Interviewer: The target is RuvA, a Holliday junction branch migration complex subunit from Acinetobacter baumannii: MIGCLIGEVFALEAPTVLLNVNGVGYEIDTPLSTFCQLQKGQKVTLWTHLVVREDAQQLYGFSDAQEKTIFRTLLKVNGVGPKMALGILSTLSVELLVHTIEHDDVNTLVKVPGVGKKTAERLMIELRDRFKTLAQGTSSAAALPQIQFVSNSPVAEAEAALQSLGYKPLEAQKAVAAVKADYTESADIIRAALKSMMK

The starting nanobody, numbered sequentially, is: QLQLVESGGGLVQAGGSLRLSCTASGSTVIMGWFRQGPGKEREFVAVIIVIGGRTYYVDSVKGRFTISRDNAKNTLYLQMNSLKSEDTAVYYCAAIPDLPYFTFDYWGKGTRVTVSS

In silico complex, binder last:
């Protein structure tokens, strides 16, 4: 899988970014929260998700690893395709989306274009526990696997989050150890560890 | 068909101000301003998301330009302050309609802004 791409923004045509990665131009569709942060010539890391169909391949990209996680979680809901998932993330921030699910706020969900009452109800049912385990709406922490905790520490949460993204336990531990002294929040540790691993 | 009509362009001296307007004939979810300078590709300037009122700006205009919307008049504004010669461009109003397609499919004809030194 293509988990991230590191390169220079070559062209922008909303919602698509053309990212030059060592001479290879990747077309990447992004939510507006990511697209609007990008400028031609900027060096950037995008967390990516590849969708492969018989007749097409499509990359989706995010400036924030949490947005990628939420995007992939939305795709698990029946009736939610990649374009609808991007639309949800472009219309509602991750924080507002998580809050909306946690409080059964169907009225906010149906305001998203293309999201009817039936889809909104499916989103409520299927995402409630998943977003609960992703912590509060202001946190980037991913769902923790079964791990042994000495304490409820930001370091342990960061290691578990990296493992949830597909990194091996030792890779996650080393990356977090390299940056943990500089940050107190698990979200900041995760972002710094991911950045250090992509160099 | 959604129609977008821009106005407010003109000639202005560097350091000056202009206010662009764009009137939409129908519902929109997201509206924005794009610009195309001489010999350049069209670039993003600012966008406003109608639900919640969130705004985004390209870095080169942050602190100088303000996007806003009057919902009653269905009108988008771009207040441009501290104008520079590199702001010289044709400014386009663009919109994403009230549908699940998140592309800027509707564009105005543009209004020219010229900043003289």

Designer: Every structure and effect on binding here is computed, not measured.

Interviewer: Is Y56Q+D98S+L99F neutral as far as binding goes?

Designer: No, it's predicted to be very detrimental. The binder's Tyr56 originally rests against target Ser33 and Cys36, while its Asp98 and Leu99 only graze target Pro113. The variant has no reliable pose. Losing the aromatic ring may be responsible, but the edits aren't separated.

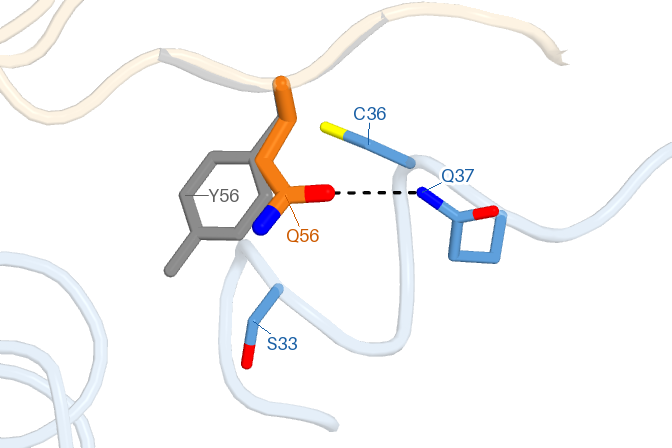
Y56Q is shown near target Ser33, Cys36 and Gln37, with the old side chain gray, the new one orange and target residues blue. In every panel, a dashed line is a polar contact in that particular model; the description keeps to bonds found in a majority of the models.

Interviewer: So if I introduce I30Y+R54T+F102W, does binding go down?

Designer: No, it holds about steady in the prediction. Binder Tyr30 adds hydrogen bonds to the target backbone at Ser33 and Ser90, and binder Trp102 reaches target Pro15, Leu32 and Leu86. However, the pose moves and binder Arg54's hydrogen bonds disappear, so gains may offset losses. The parent sequence stays.

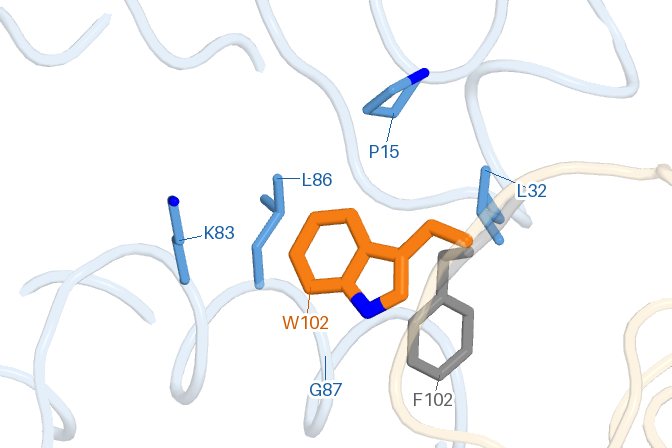
F102W is shown with target Pro15, Leu32, Lys83, Leu86 and Gly87.

Interviewer: Could F102Y weaken the interaction?

Designer: Unlikely; predicted binding stays similar, so it isn't kept. The tyrosine retains phenylalanine's contacts with target Gly87 and Ser90 and hydrogen-bonds to target Thr91 and the Gly87 backbone. But the binder shifts and its Glu41 loses a salt bridge to target Lys40, perhaps cancelling the gain.

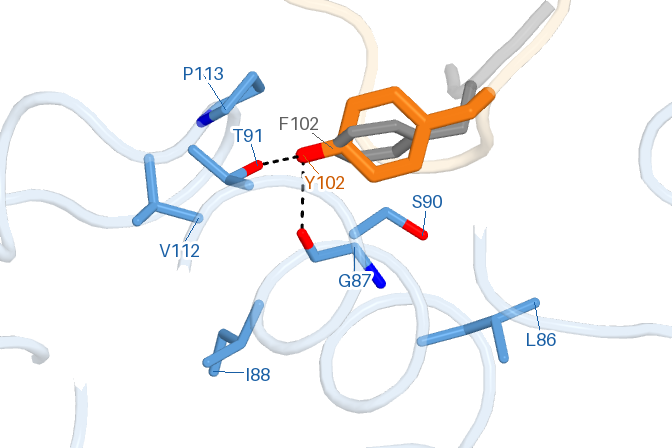
F102Y is shown with target Gly87, Ser90, Thr91 and Pro113.

Interviewer: Explain briefly how I49V+P100S+F102Y changes binding.

Designer: It boosts predicted binding and becomes the parent sequence. Binder Tyr102 now spreads across target Pro15, Lys83 and Leu86, hydrogen-bonding to target Ser90 and the backbone of Thr30 and Leu32. Binder Val49 settles against target Thr91, while position 100 stays marginal. Since F102Y alone is neutral, its companions may help seat the ring.

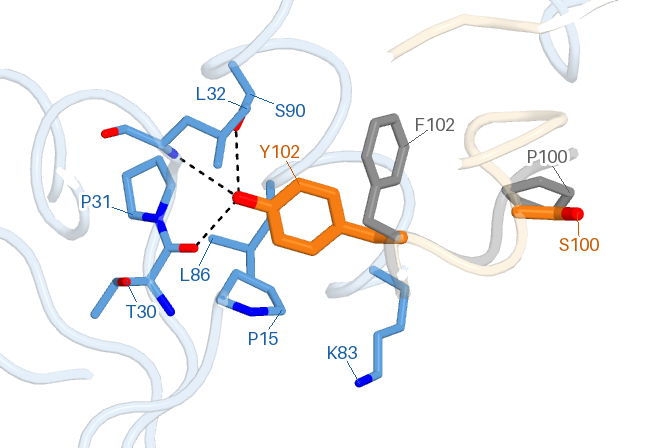
F102Y+P100S is shown with target Pro15, Thr30, Leu32, Lys83, Leu86 and Ser90.

Interviewer: Is I51V+P97G a neutral change?

Designer: No, it's modelled as slightly beneficial and carries forward. The binder's smaller Val51 keeps target Lys111 and trades Val112 for Pro113, while its Gly97 gives up proline's faint contact. Binder Arg54 gains a hydrogen bond to the target's Leu89 backbone. Glycine may relax the loop, but neither edit can be credited alone.

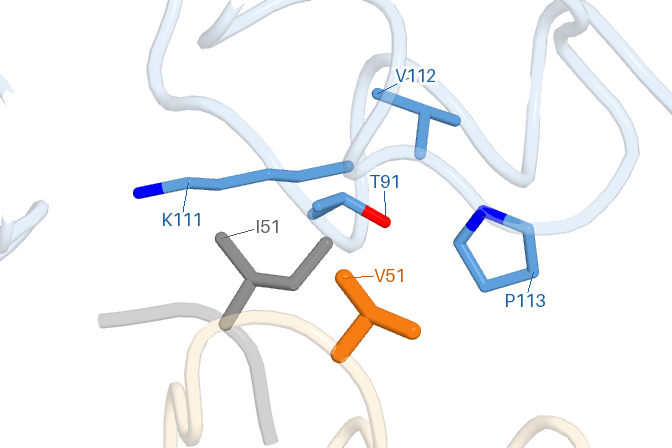
I51V is shown with target Thr91, Lys111, Val112 and Pro113.

Interviewer: If I introduce V29F+Y101W, does binding go down?

Designer: Yes, predicted binding drops, so both are discarded. Binder Phe29 meets target Pro113 just as valine does. Binder Trp101 lies against target Asp29, Lys83 and Leu86, where tyrosine only brushes Lys83. Yet the binder moves, parting its Phe34 and Phe44 from target Ala14 and Phe35. Extra bulk may disturb the fit elsewhere.

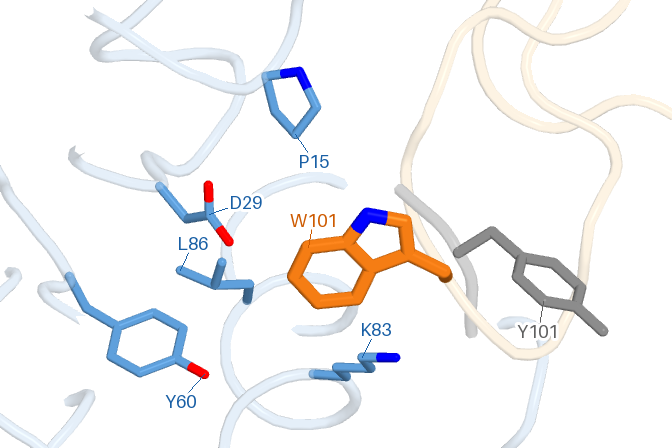
Y101W is shown with target Asp29, Lys83 and Leu86.

Interviewer: Could R54A+S100Y weaken the interaction?

Designer: Yes, it's expected to weaken it greatly. Binder Arg54 hydrogen-bonds to the target's Leu89 backbone and leans on its Ser93; alanine does neither. Binder Tyr100, like serine, hardly reaches target Lys83. The pose changes and binder Ile30 leaves target Leu32, plausibly because the arginine anchor is gone.

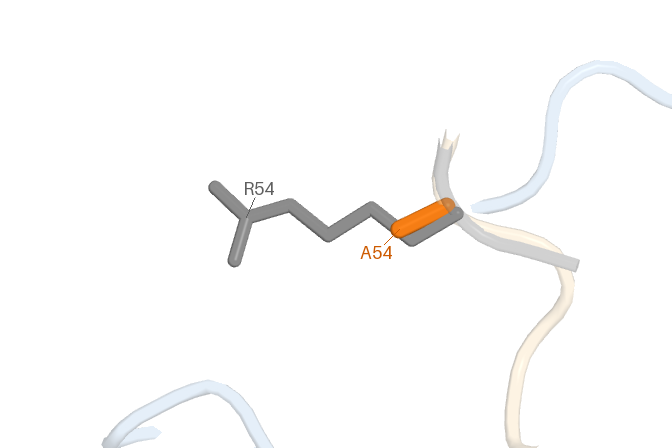
R54A is shown with no target residue close enough to draw.

Interviewer: How does Y101P change binding?

Designer: It improves computed binding and joins the parent sequence. Proline, like the tyrosine it replaces, only skims the target. The binder repositions, shedding some contacts, while its neighboring Tyr102 gains target Ala14, Pro31 and Leu32. Proline restricts the backbone, so I infer that it helps by shaping the loop.

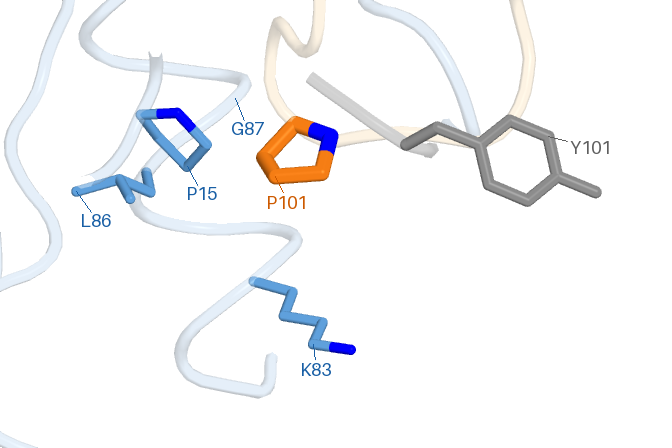
Y101P is shown with target Pro15, Lys83, Leu86 and Gly87.

Interviewer: Is V47I+V51S+Y56N neutral for binding?

Designer: No, it's predicted to be severely detrimental, with no dependable pose. In the parent sequence, Val47 and Tyr56 cover target Leu32 and Cys36, and Val51 sits against target Thr91, Leu92 and Lys111. Serine and asparagine probably supply too little nonpolar surface, though isoleucine could also crowd the site.

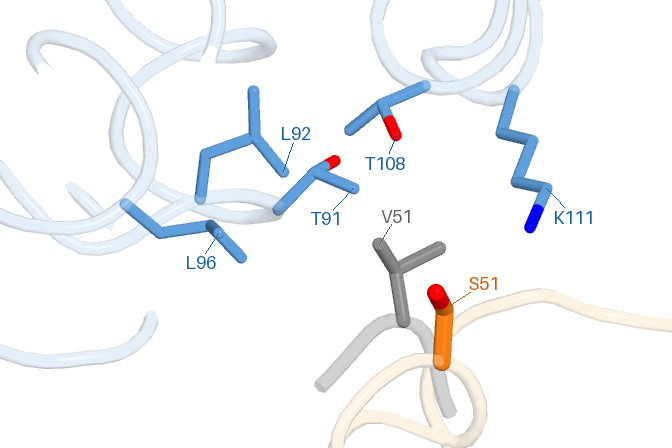
V51S is shown with target Thr91, Leu92 and Lys111.

Interviewer: So if I introduce V47R, does binding go down?

Designer: Yes, it drops sharply in the prediction, and no convincing pose remains. This edit stands alone, so the position clearly matters. Binder Val47 touches target Leu32 and Cys36, a nonpolar patch that probably cannot accommodate a long, charged side chain.

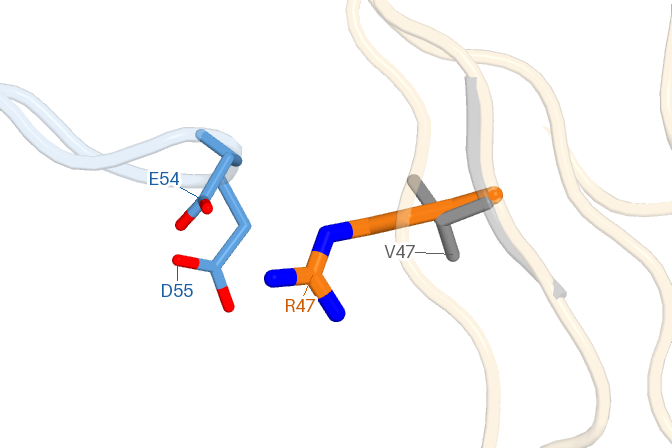
V47R is shown with target Glu54 and Asp55.

Interviewer: Could V47M+Y56L+F104N weaken the interaction?

Designer: Yes, predicted binding is far weaker, and the binder's placement becomes uncertain. The step alters two residues covering target Leu32 and Cys36 and removes binder Phe104's ring from target Ala14. Methionine and leucine are still hydrophobic, so shape may matter too, unless losing that ring accounts for the drop.

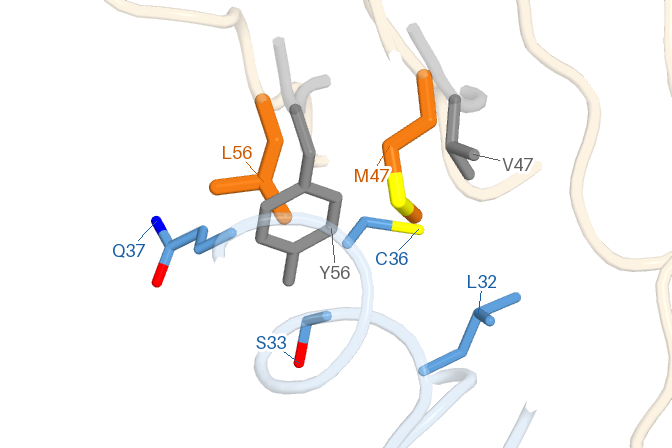
V47M+Y56L is shown with target Leu32, Ser33, Cys36 and Gln37.

Interviewer: Explain how G52D changes binding.

Designer: It leaves modelled binding about as is and isn't adopted. Binder Asp52 rests on target Leu96, which glycine scarcely reaches, but a carboxylate has little to offer leucine. Elsewhere, binder Phe34 and Phe44 regain contacts while its Val47 and Tyr56 slip off target Leu32.

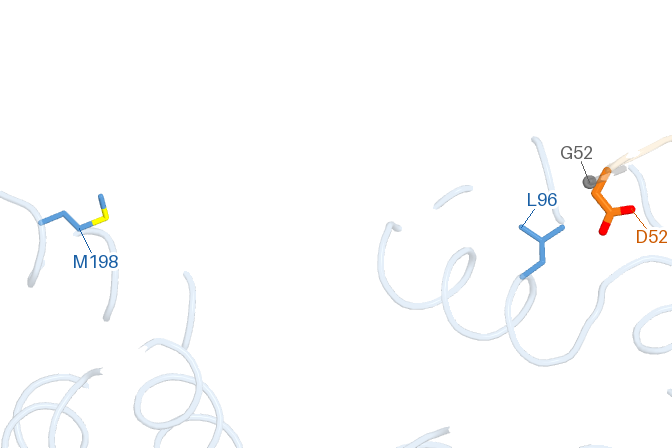
G52D is shown with target Leu96 and Met198.

Interviewer: Is D98P+T103P a neutral change?

Designer: Yes, essentially neutral as predicted, so the parent sequence stands. Binder Pro98 makes a main-chain hydrogen bond with target Gly114, where aspartate has no lasting contact, and binder Pro103 sits closer to target Pro15 than threonine does. Lost packing on target Leu32 and Ala14 may balance that.

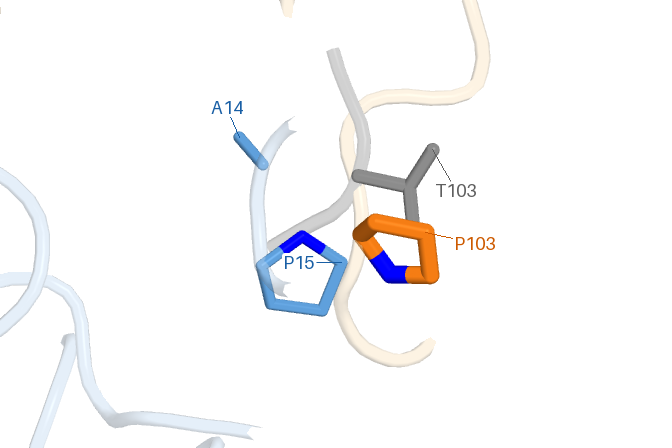
T103P is shown with target Ala14 and Pro15.

Interviewer: If I introduce I30E+V47W+D98W, does binding go down?

Designer: Yes, computed binding falls steeply, leaving no trustworthy pose. Binder Ile30 and Val47 both touch target Leu32 in the parent sequence, while its Asp98 has no stable partner. Either a charge or a bulky ring could disrupt that patch, though the edits' effects can't be separated.

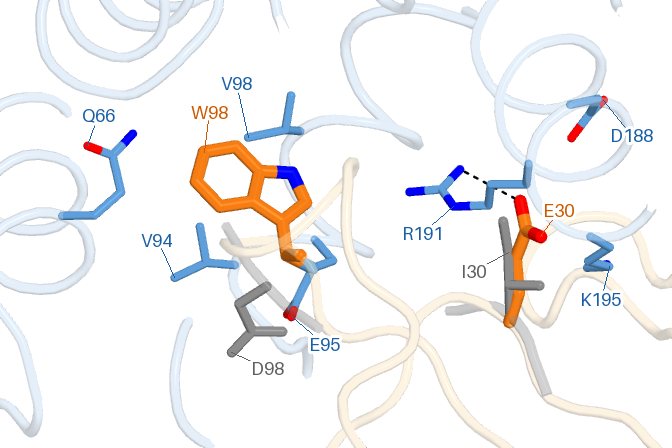
I30E+D98W is shown with target Gln66, Val94, Glu95, Arg191 and Lys195.

Interviewer: Could D98P alone weaken the interaction?

Designer: Unlikely; it's predicted to stay similar, and the parent sequence is unchanged. The backbone bond to target Gly114 appears again, and binder Arg42 pairs with target Glu13. But the shifted pose takes binder Val47 and Tyr102 off target Leu32, apparently an even trade.

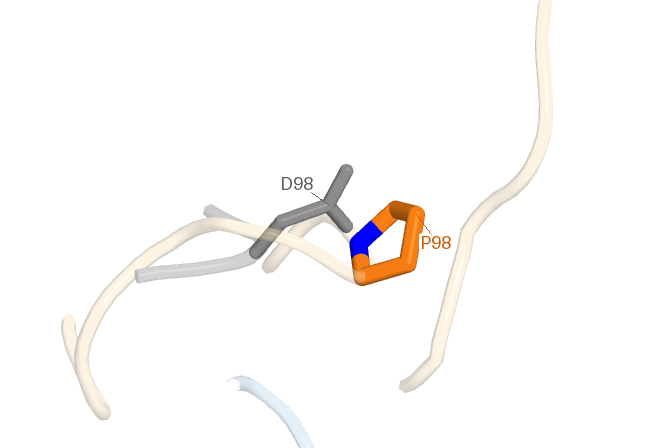
D98P is shown with no target residue near enough to draw.

Interviewer: Briefly, how does D98P+T103S change binding?

Designer: It lifts predicted binding slightly and becomes the parent sequence. Binder Pro98 bonds to the target's Gly114 backbone, and binder Tyr102 recovers a hydrogen bond to target Ser90. Since D98P alone is neutral, T103S seems to tip the balance. Serine loses threonine's faint contacts, so any benefit is probably indirect.

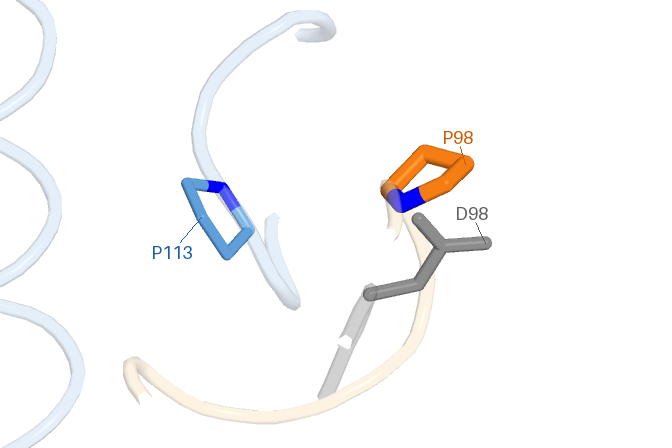
D98P is shown with target Pro113.

Interviewer: Is G52D+S100T+P101D neutral as far as binding goes?

Designer: Yes, roughly neutral in the prediction, and it isn't retained. Binder Asp52 reaches target Leu96, its Thr100 stays peripheral, and its Asp101 lies against target Lys83 as proline does. No salt bridge appears despite the opposite charges, but proline evidently isn't the only residue tolerated here.

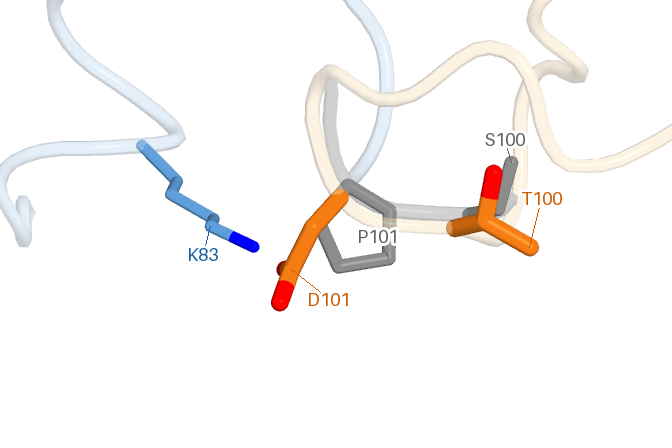
S100T+P101D is shown with target Lys83.

Interviewer: So if I introduce R54S+P98F, does binding go down?

Designer: Yes, modelled binding drops heavily. Binder Ser54 loses arginine's hydrogen bond to the target's Ser90 backbone and its contact with Ser93. Binder Phe98 touches target Lys111 but gives up the Gly114 bond, and the pose moves. The new packing seemingly cannot replace those anchors.

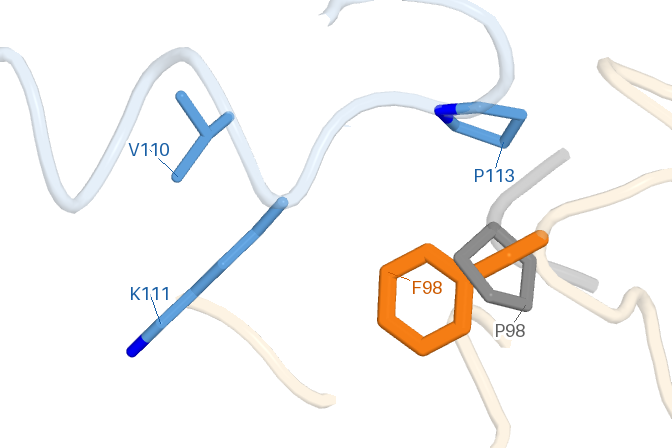
P98F is shown with target Val110, Lys111 and Pro113.

Interviewer: Which design comes out best?

Designer: The one carrying I49V+I51V+P97G+D98P+P100S+Y101P+F102Y+T103S: QLQLVESGGGLVQAGGSLRLSCTASGSTVIMGWFRQGPGKEREFVAVIVVVGGRTYYVDSVKGRFTISRDNAKNTLYLQMNSLKSEDTAVYYCAAIGPLSPYSFDYWGKGTRVTVSS

Its predicted binding is far better than the starting design's, with moderate confidence in the interface.

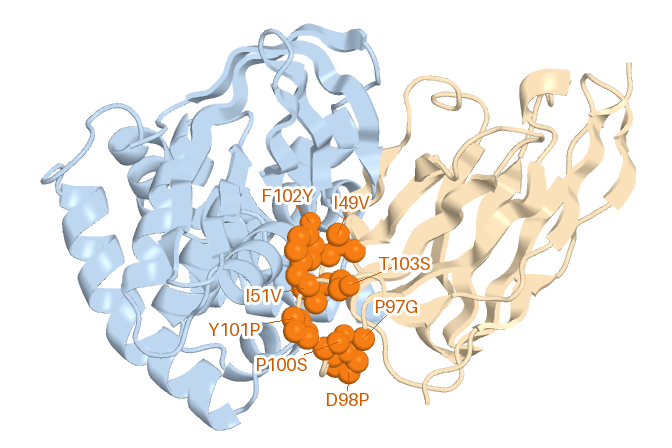
The final complex is shown with the target pale blue, the binder pale orange and side chains that differ from the start as orange spheres.

Interviewer: What does this target want from a binder?

Designer: The predictions favor well-fitted nonpolar cover around target Leu32 and Cys36, from binder Ile30 and the rings of Phe44 and Tyr56, with a compact Val47 nearby. They favor tyrosine at binder position 102, combining ring packing with hydrogen bonds to target Thr30, Leu32 and Ser90, provided the surrounding loop suits it. Binder Pro101 appears to help there.

Binder valines 29, 49 and 51 fit the surface around target Thr91, Lys111 and Pro113, and binder Phe34 and Phe104 cover target Ala14. The favored polar links join binder Arg54, a long hydrogen-bond donor, to the target backbone near Ser90, and binder Glu41, Asp59 and Pro98 to target Lys40, Gln39 and Gly114, respectively.

The predictions disfavor arginine at binder position 47. Combined edits also warn against replacing its Tyr56, enlarging positions 29 and 101 together, or shortening Arg54 without compensating contacts. They favor new contacts mainly when the rest of the interface still fits.